How does a small helical protein grip a surface rich in arginines and polar loops, where greasy footholds are often no bigger than an alanine? That was the problem posed by this site on nitrilotriacetate monooxygenase component B from Hyphomicrobiales. Every structure and every effect on binding here came from computation, with nothing measured at the bench.

The target: MAADVSSVPISSTELREVLGLFATGVAIITATMEDGERIGATVSSFNSVSLDPPLVLFSIARAARAFSAWESAREFAVNILGEEQSVLSTRFSRSNTDKWAGIEPLPGEATAAPLLPRALAWLECASYAQYDGGDHVIFVGRVLSLRCRSEPEPRPLVFFKSRYRRLDPDLAIETPSREDFWLHGW

The starting 70-residue minibinder, our first parent: MTYEELKKLSPEELEEVLDEFMEEVVKQYKENGGKDIMSPETLEMIELLHELMDEADGDTFNIFLQYFNI

Co-folded model of the target and the binder:
């Protein structure tokens, strides 16, 4: 019954369940507004876009309380979270006004964006472009500065099947042979 | 819909409200020539939903994450 399947709208519940099978890291996007107010949002939509120019993306819901602030932000930082930062992730997922209470942000090297202490990595960006994504907007940032913590064994916060997870660093899968020298565009 | 009415929704009812709400947001964006100009009623609903999300936990909080922070 292929024709009947093609006319059926995609269930939002099914889409969310299937998307949950795509494991991601977790990031918090942060910015300082012109009036000095700090904003921040947890995303699992962070991804790479380009190496030259160096571009990354994330998305924000059009209905987010701080959406107009994100739309107008000229600079922001991506804070890639470590496995011990699930509480911070949850805090920045909520919309309450006290996200920043008790946080002493680090100053940026290239932007006014506040950096979250103890993140695995920080990418400071200039706003590059914004694209319609339906009920979200896709934000693209041009990376101006990047830094990561010096750690021999970084441990990221992972999001999979709607739960925070740990990555086991000692169970890496064997890399393809030298004949596969062209490792799929990475 | 009032805040107290939103608080009483089951998870399934909340998903229905959020689905319809997100469709309305996209509709207004398109009707305004690709600009994020929302009606006063939609802006009020945005505030009510975020107040509910701030108090939510468990399954209700996870529903909000899927709509707003994905």
């Amino acid at each position: 019954m292929a024709a009947d399947v093609s006319s059926v709208p995609i269930s939002s519940t099914e889409l969310r369940e299937v998307l949950g099978l795509f494991a991601t890291g977790v990031a918090i996007i942060t910015a300082t507004m012109e009036d000095g107010e700090r904003i921040g949002a947890t995303v699992s939509s962070f991804n790479s876009v380009s190496l030259d120019p160096p571009l990354v993306l994330f998305s924000i819901a059009r209905a987010a309380r701080a959406f107009s602030a994100w739309e107008s932000a000229r600079e922001f930082a991506v804070n890639i979270l470590g496995e011990e930062q699930s509480v911070l992730s949850t805090r920045f997922s909520r919309s309450n006004t006290d996200k920043w209470a008790g946080i002493e942000p680090l100053p940026g090297e290239a932007t006014a964006a506040p950096l979250l202490p103890r993140a695995l990595a920080w990418l400071e960006c200039a706003s590059y472009a914004q694209y319609d994504g339906g009920d979200h907007v896709i934000f693209v940032g041009r990376v101006l500065s990047l830094r990561c913590r010096s750690e021999p064994e970084p441990r990221p916060l992972v999001f999979f099947k709607s739960r925070y997870r740990r990555l086991d660093p000692d169970l890496a899968i064997e890399t393809p042979s030298r004949e596969d020298f062209w490792l799929h565009g990475w | 819909m009032t805040y107290e009415e939103l608080k009483k929704l089951s998870p399934e009812e909340l998903e229905e409200v959020l689905d319809e709400f997100m469709e309305e947001v996209v509709k207004q964006y398109k009707e305004n020539g690709g600009k994020d100009i929302m009606s006063p009623e939609t802006l009020e609903m945005i505030e009510l939903l975020h107040e509910l999300m701030d108090e939510a936990d468990g399954d209700t909080f996870n529903i909000f994450l899927q709509y707003f922070n994905i």

## Round 1: positions 46 and 51

We began in helix 3, where p.Ile46Glu/p.Glu51Met was predicted to destabilize the complex. Ile46 had rested against target Ala63, whereas Glu46 paired with target Arg94 in a different binding pose. Position 51 went from grazing target Arg65 to making no lasting contact. The new salt bridge apparently could not make up for the rearrangement.

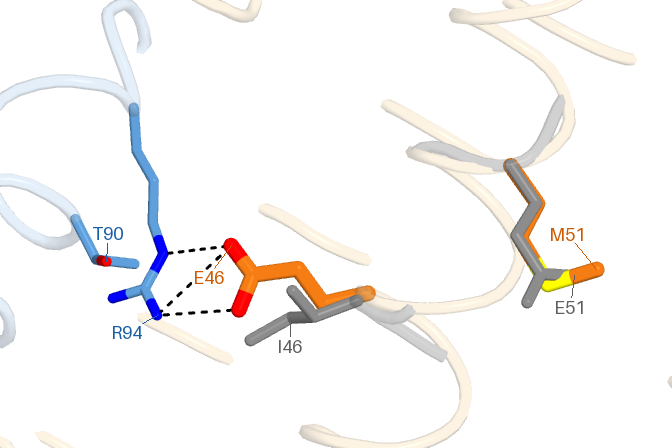
The p.Ile46Glu/p.Glu51Met site near target Thr90 and Arg94, with the old binder laid onto the new pose (old side chains gray, new ones orange, target residues blue). These views use one predicted model apiece and draw its polar contacts as dashes; the discussion ignores those that don't recur across predictions.

## Round 2: positions 46 and 50

The pair p.Ile46Leu/p.His50Ile was computed to be unfavorable. The variant could not be placed reliably, so we can reason only from the parent. There, His50 lay against target Ala64, Arg65 and Ser95 and hydrogen-bonded to the Arg65 backbone, a bond no isoleucine side chain can make.

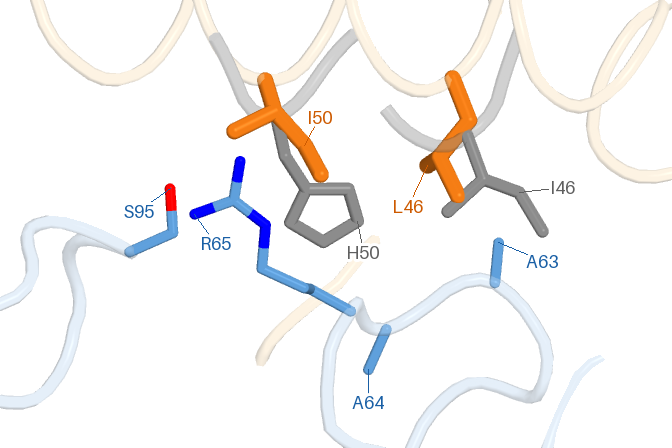
The p.Ile46Leu/p.His50Ile site with target Ala63, Ala64, Arg65 and Ser95.

## Round 3: positions 50 and 53

With p.His50Phe/p.Met53Thr, the complex was predicted to be greatly destabilized, and the pose was again uncertain. Phenylalanine offers a ring but lacks histidine's hydrogen-bonding nitrogens. Meanwhile, β-branched threonine may have disturbed the end of helix 3, where the backbone of Met53 had bonded to target Arg94.

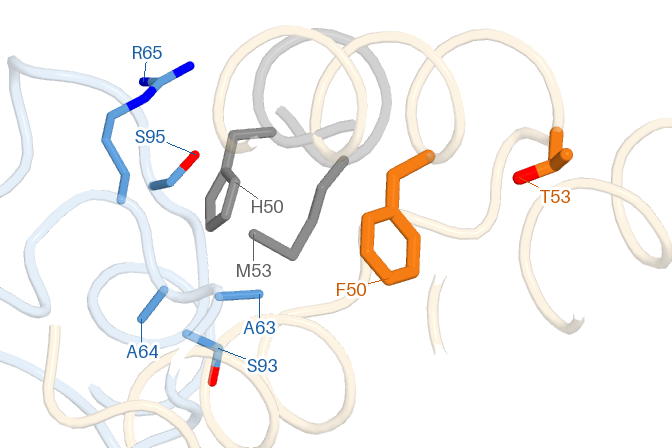
The p.His50Phe/p.Met53Thr variant laid onto the parent's pose, beside target Ala64, Arg65 and Ser95.

## Round 4: positions 29 and 66

Next came p.Tyr29Arg/p.Gln66Pro, computed to be strongly unfavorable, with no trustworthy pose. In helix 2, Tyr29 had leaned on target Arg62 and Asp132, so arginine there risked repulsion from the former. Proline probably strained helix 4, and could not replace the hydrogen bond from Gln66 to target Arg16.

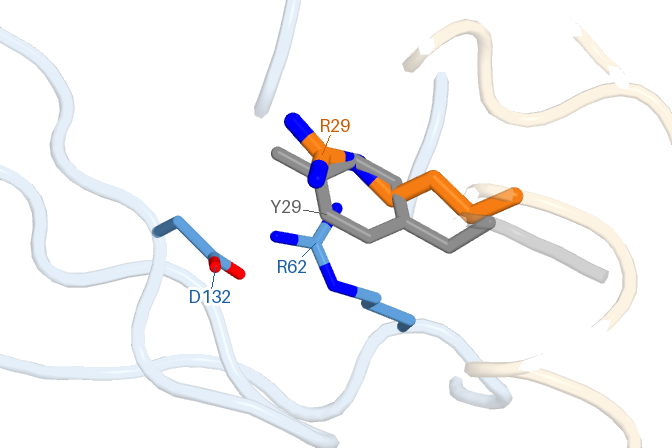
The p.Tyr29Arg substitution with target Arg62 and Asp132.

## Round 5: positions 66 and 69

The combination p.Gln66Ser/p.Asn69Met was predicted to stabilize the complex and became the parent. Ser66 preserved the hydrogen bond to target Arg16. Where Asn69 had only brushed the surface, Met69 settled against target Thr42, Ser44 and Phe159, and its backbone bonded to Ser44.

Binder Asn62 and Leu65 also reached target Arg163 and Phe159, respectively, although binder Ile46 left target Ala63. Closer seating of helix 4 was a plausible explanation, but neither substitution was tested alone.

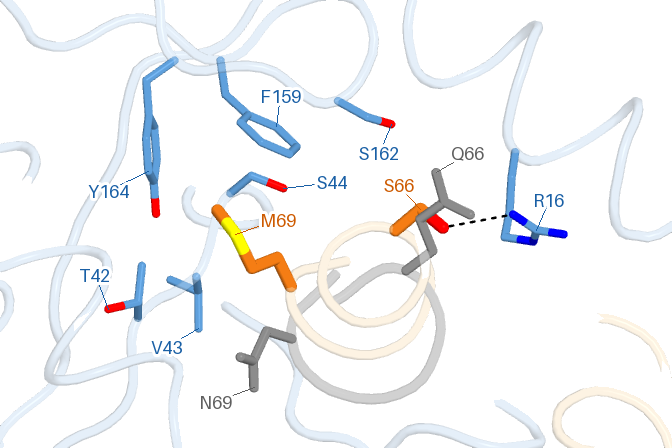
The p.Gln66Ser/p.Asn69Met site with target Arg16, Thr42, Ser44 and Phe159.

## Round 6: positions 25 and 66

For p.Val25Lys/p.Ser66Asp, the computed effect was highly unfavorable, and the binding mode was unresolved. Lysine put a positive charge where Val25 had touched target Arg62. Aspartate might seem a natural partner for target Arg16, which Ser66 had bonded, but any benefit was invisible in this pairing.

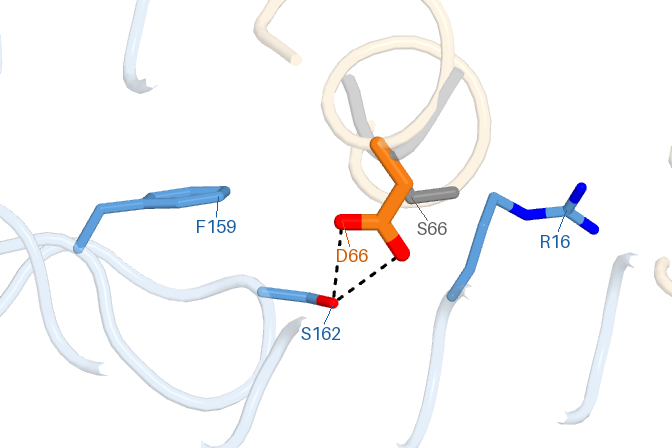
The p.Ser66Asp substitution with target Arg16, Phe159 and Ser162.

## Round 7: positions 62 and 67

In helix 4, p.Asn62Asp/p.Tyr67Trp was predicted to destabilize the complex severely. Asp62 lost touch with target Arg163 despite their opposite charges. Trp67 gained a backbone bond to target His136 but gave up tyrosine's contact and hydrogen bond with target Arg16. Binder Phe21 also left target Ala63, and new hydrogen bonds from binder His50 evidently did not compensate.

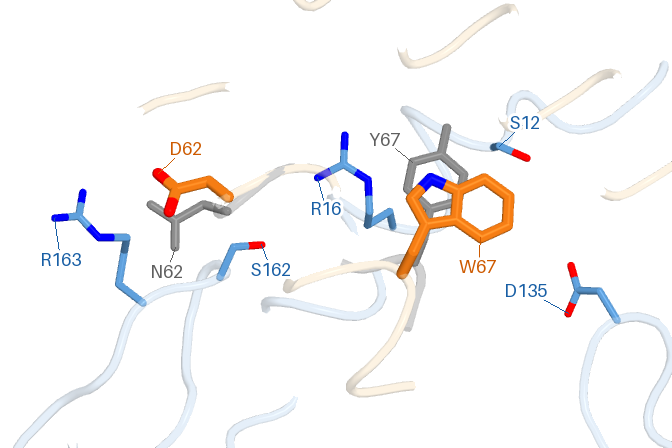
The p.Asn62Asp/p.Tyr67Trp site with target Arg16, Asp135 and Arg163.

## Round 8: positions 22 and 62

The substitutions p.Met22Phe/p.Asn62Arg were computed to be favorable and were carried forward. In helix 2, Phe22 kept methionine's contacts with target Ala63 and Asp135 and added Ala61, perhaps because a flat ring covers small side chains well. Binder Arg62 lay along target Ser162 and Arg163, despite sharing the latter's charge.

Binder Tyr67 gained a backbone bond to target His136, while a salt bridge between binder Asp59 and target Arg163 disappeared.

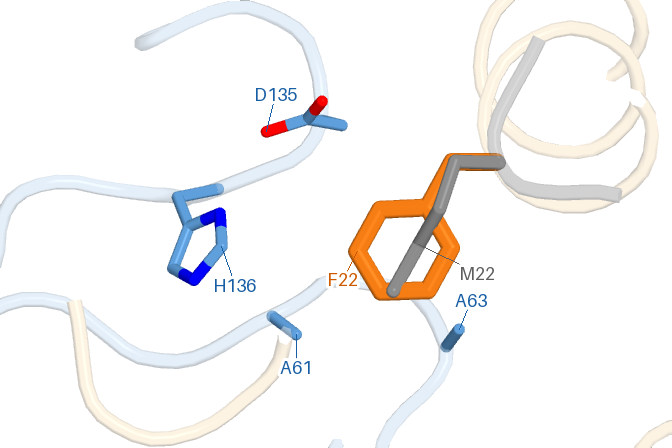
The p.Met22Phe substitution with target Ala61, Ala63, Asp135 and His136.

## Round 9: positions 22 and 70

Then p.Phe22Tyr/p.Ile70Val was predicted to destabilize the complex substantially. Tyr22 no longer touched target Ala61. At the C-terminus, Val70 kept its backbone bond to target Ser59, but both it and binder Tyr67 lost theirs to target His136. An added hydroxyl and a missing methyl group were small changes, suggesting a close fit in this region.

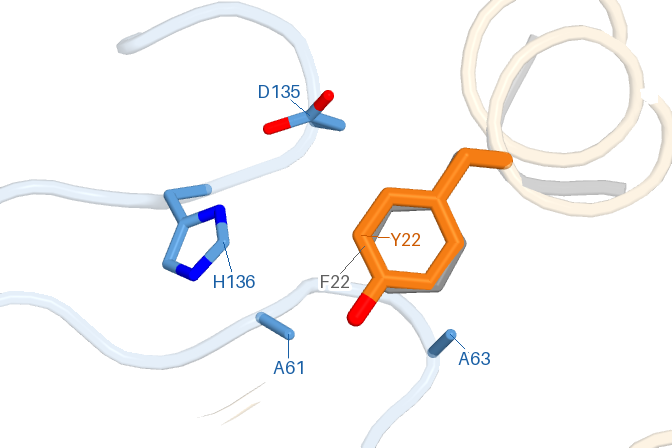
The p.Phe22Tyr substitution with target Ala61, Ala63, Asp135 and His136.

## Round 10: positions 25 and 54

Introducing p.Val25Tyr/p.Asp54Thr was computed to be very unfavorable. At the end of helix 3, Asp54 had bonded to the side chain of target Ser95 and the backbones of Ser95 and Asn96; of these, threonine kept only the Ser95 backbone bond. Tyr25 added contact with target Ala63, but binder Asp36 lost its salt bridge to target Arg62, possibly through crowding by the ring.

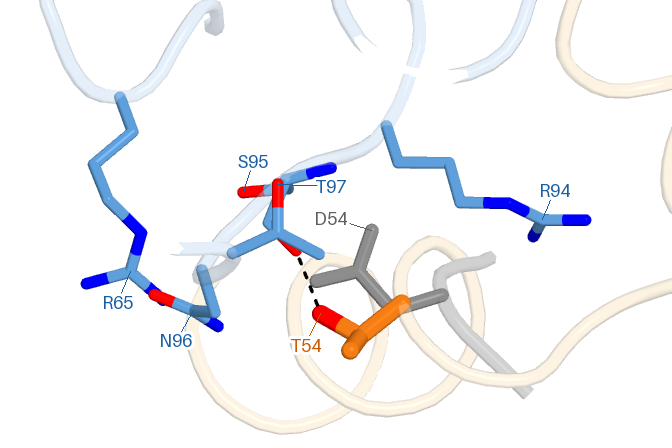
The p.Asp54Thr substitution with target Arg94, Ser95 and Asn96.

## Round 11: positions 51 and 69

The prediction for p.Glu51Leu/p.Met69Ala was a destabilized complex. Position 51 made no persistent contact before or after. Ala69 retained the backbone bonds to target Ser44 but lost methionine's packing against target Thr42, Ser44 and Phe159, which suggested that the side chain itself mattered.

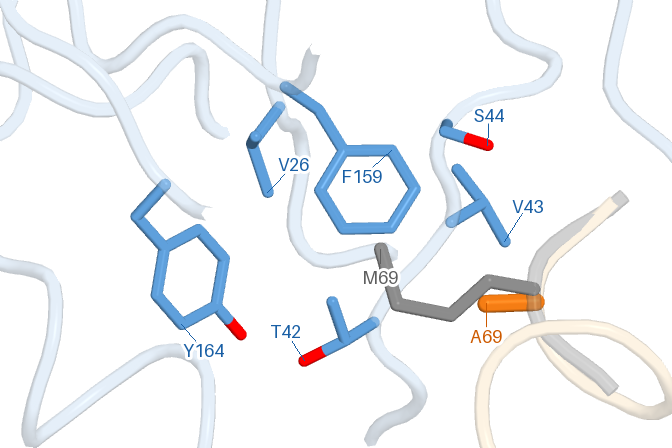
The p.Met69Ala substitution with target Thr42, Ser44 and Phe159.

## Round 12: positions 22 and 56

When p.Phe22Gly/p.Ala56Asp was modelled, it was strongly unfavorable and gave no dependable pose. Glycine removed the ring covering target Ala61 and Ala63, and probably loosened helix 2. In a binder loop, Ala56 had bonded to target Arg94 through its backbone; what aspartate did there remained unknown.

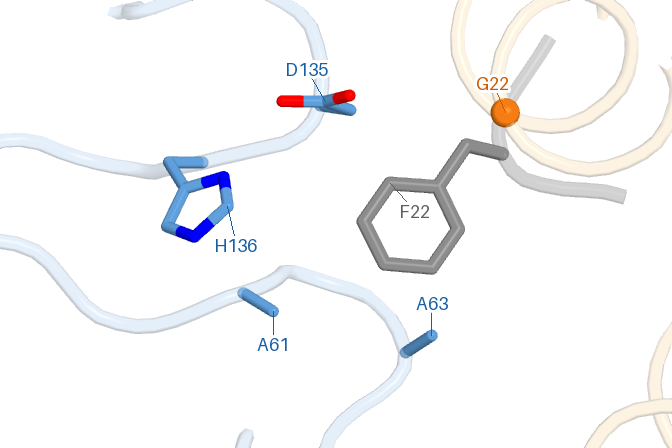
The p.Phe22Gly substitution with target Ala61, Ala63, Asp135 and His136.

## Round 13: positions 25 and 36

The exchange p.Val25Gln/p.Asp36Lys was predicted to destabilize the complex. Gln25 still touched target Arg62 and added Ala63. In the loop after helix 2, Asp36 had formed a salt bridge with target Arg62 and contacted Phe67, whereas Lys36 merely skimmed that arginine. Losing the bridge probably outweighed any relief from having an acid near target Glu71.

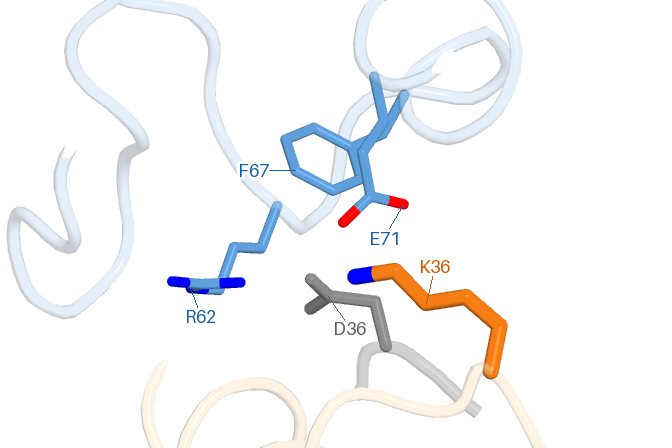
The p.Asp36Lys substitution with target Arg62, Phe67 and Glu71.

## Round 14: positions 54 and 67

Combining p.Asp54Gln/p.Tyr67Phe was computed to be unfavorable. The longer, neutral Gln54 lost aspartate's hydrogen bonds to target Ser95 and Asn96. Phe67 still lay against target Arg16 but, lacking a hydroxyl, no longer bonded to it. Backbone bonds from binder residues 67, 69 and 70 were lost too, suggesting a loosened C-terminus.

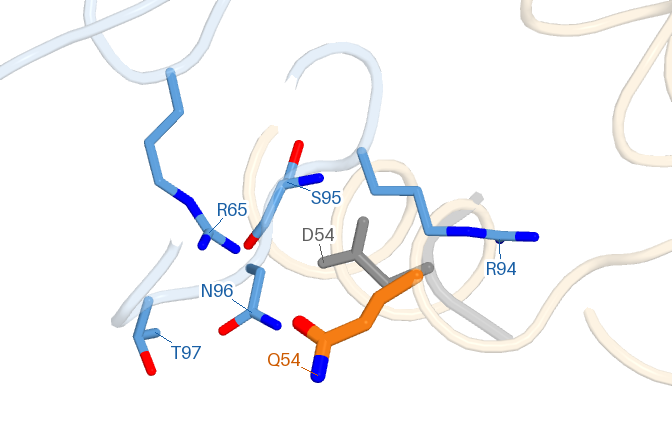
The p.Asp54Gln substitution with target Arg94, Ser95 and Asn96.

## Round 15: positions 47 and 62

With p.Glu47Asp/p.Arg62Glu, predicted stability was essentially unchanged, and the parent stayed. In helix 3, Asp47 kept the salt bridge to target Arg65 and added a backbone bond. Glu62 kept contact with target Ser162 and Arg163, turning a like-charge encounter into a salt bridge. Since the shorter aspartate had failed to hold that contact, reach may have mattered more than charge.

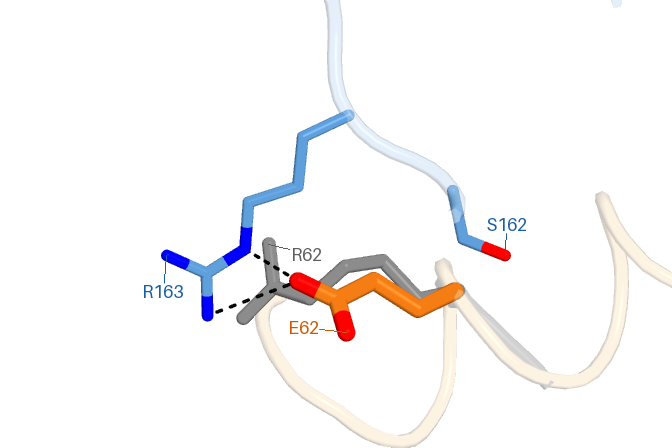
The p.Arg62Glu substitution with target Ser162 and Arg163.

## What this target wants

The best design was the one from round 8, carrying p.Met22Phe/p.Asn62Arg/p.Gln66Ser/p.Asn69Met. It was predicted to form a far more stable complex than the starting binder, with a confidently modelled interface.

Its sequence: MTYEELKKLSPEELEEVLDEFFEEVVKQYKENGGKDIMSPETLEMIELLHELMDEADGDTFRIFLSYFMI

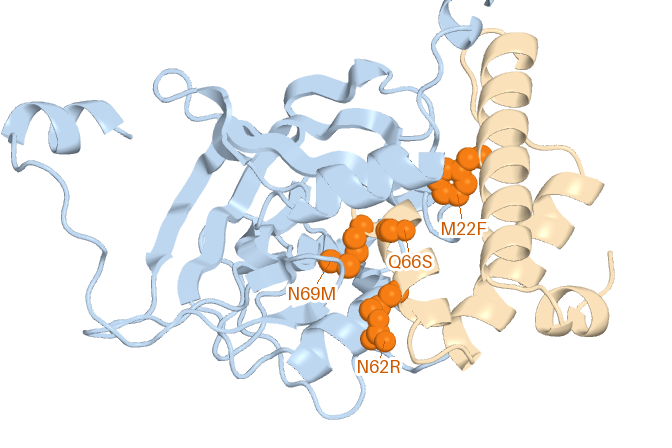
The final complex, with the target pale blue, the binder pale orange and the side chains that differ from the start as orange spheres.

Because substitutions came in pairs, lessons about single positions remain inferences. The predictions favored well-fitted hydrophobic side chains on the binder: Phe22 over target Ala61 and Ala63, compact Val25 beside target Arg62, Met69 against target Thr42 and Phe159, and Ile70 at target His136.

Around these, they favored specific polar partners: Asp36 for target Arg62, His50 for the target Arg65 backbone, Asp54 for target Ser95 and Asn96, and Ser66 and Tyr67 for target Arg16. Binder position 47 accepted either acid, and position 62 a long side chain of either charge.

They argued against bringing positive charges up to target Arg62, shrinking or hydroxylating binder Phe22, trimming binder Met69, putting proline in helix 4, and removing the hydrogen-bonding groups at binder positions 50, 54 and 67. Adding acids to face this site's arginines never brought a predicted gain in the pairs tried.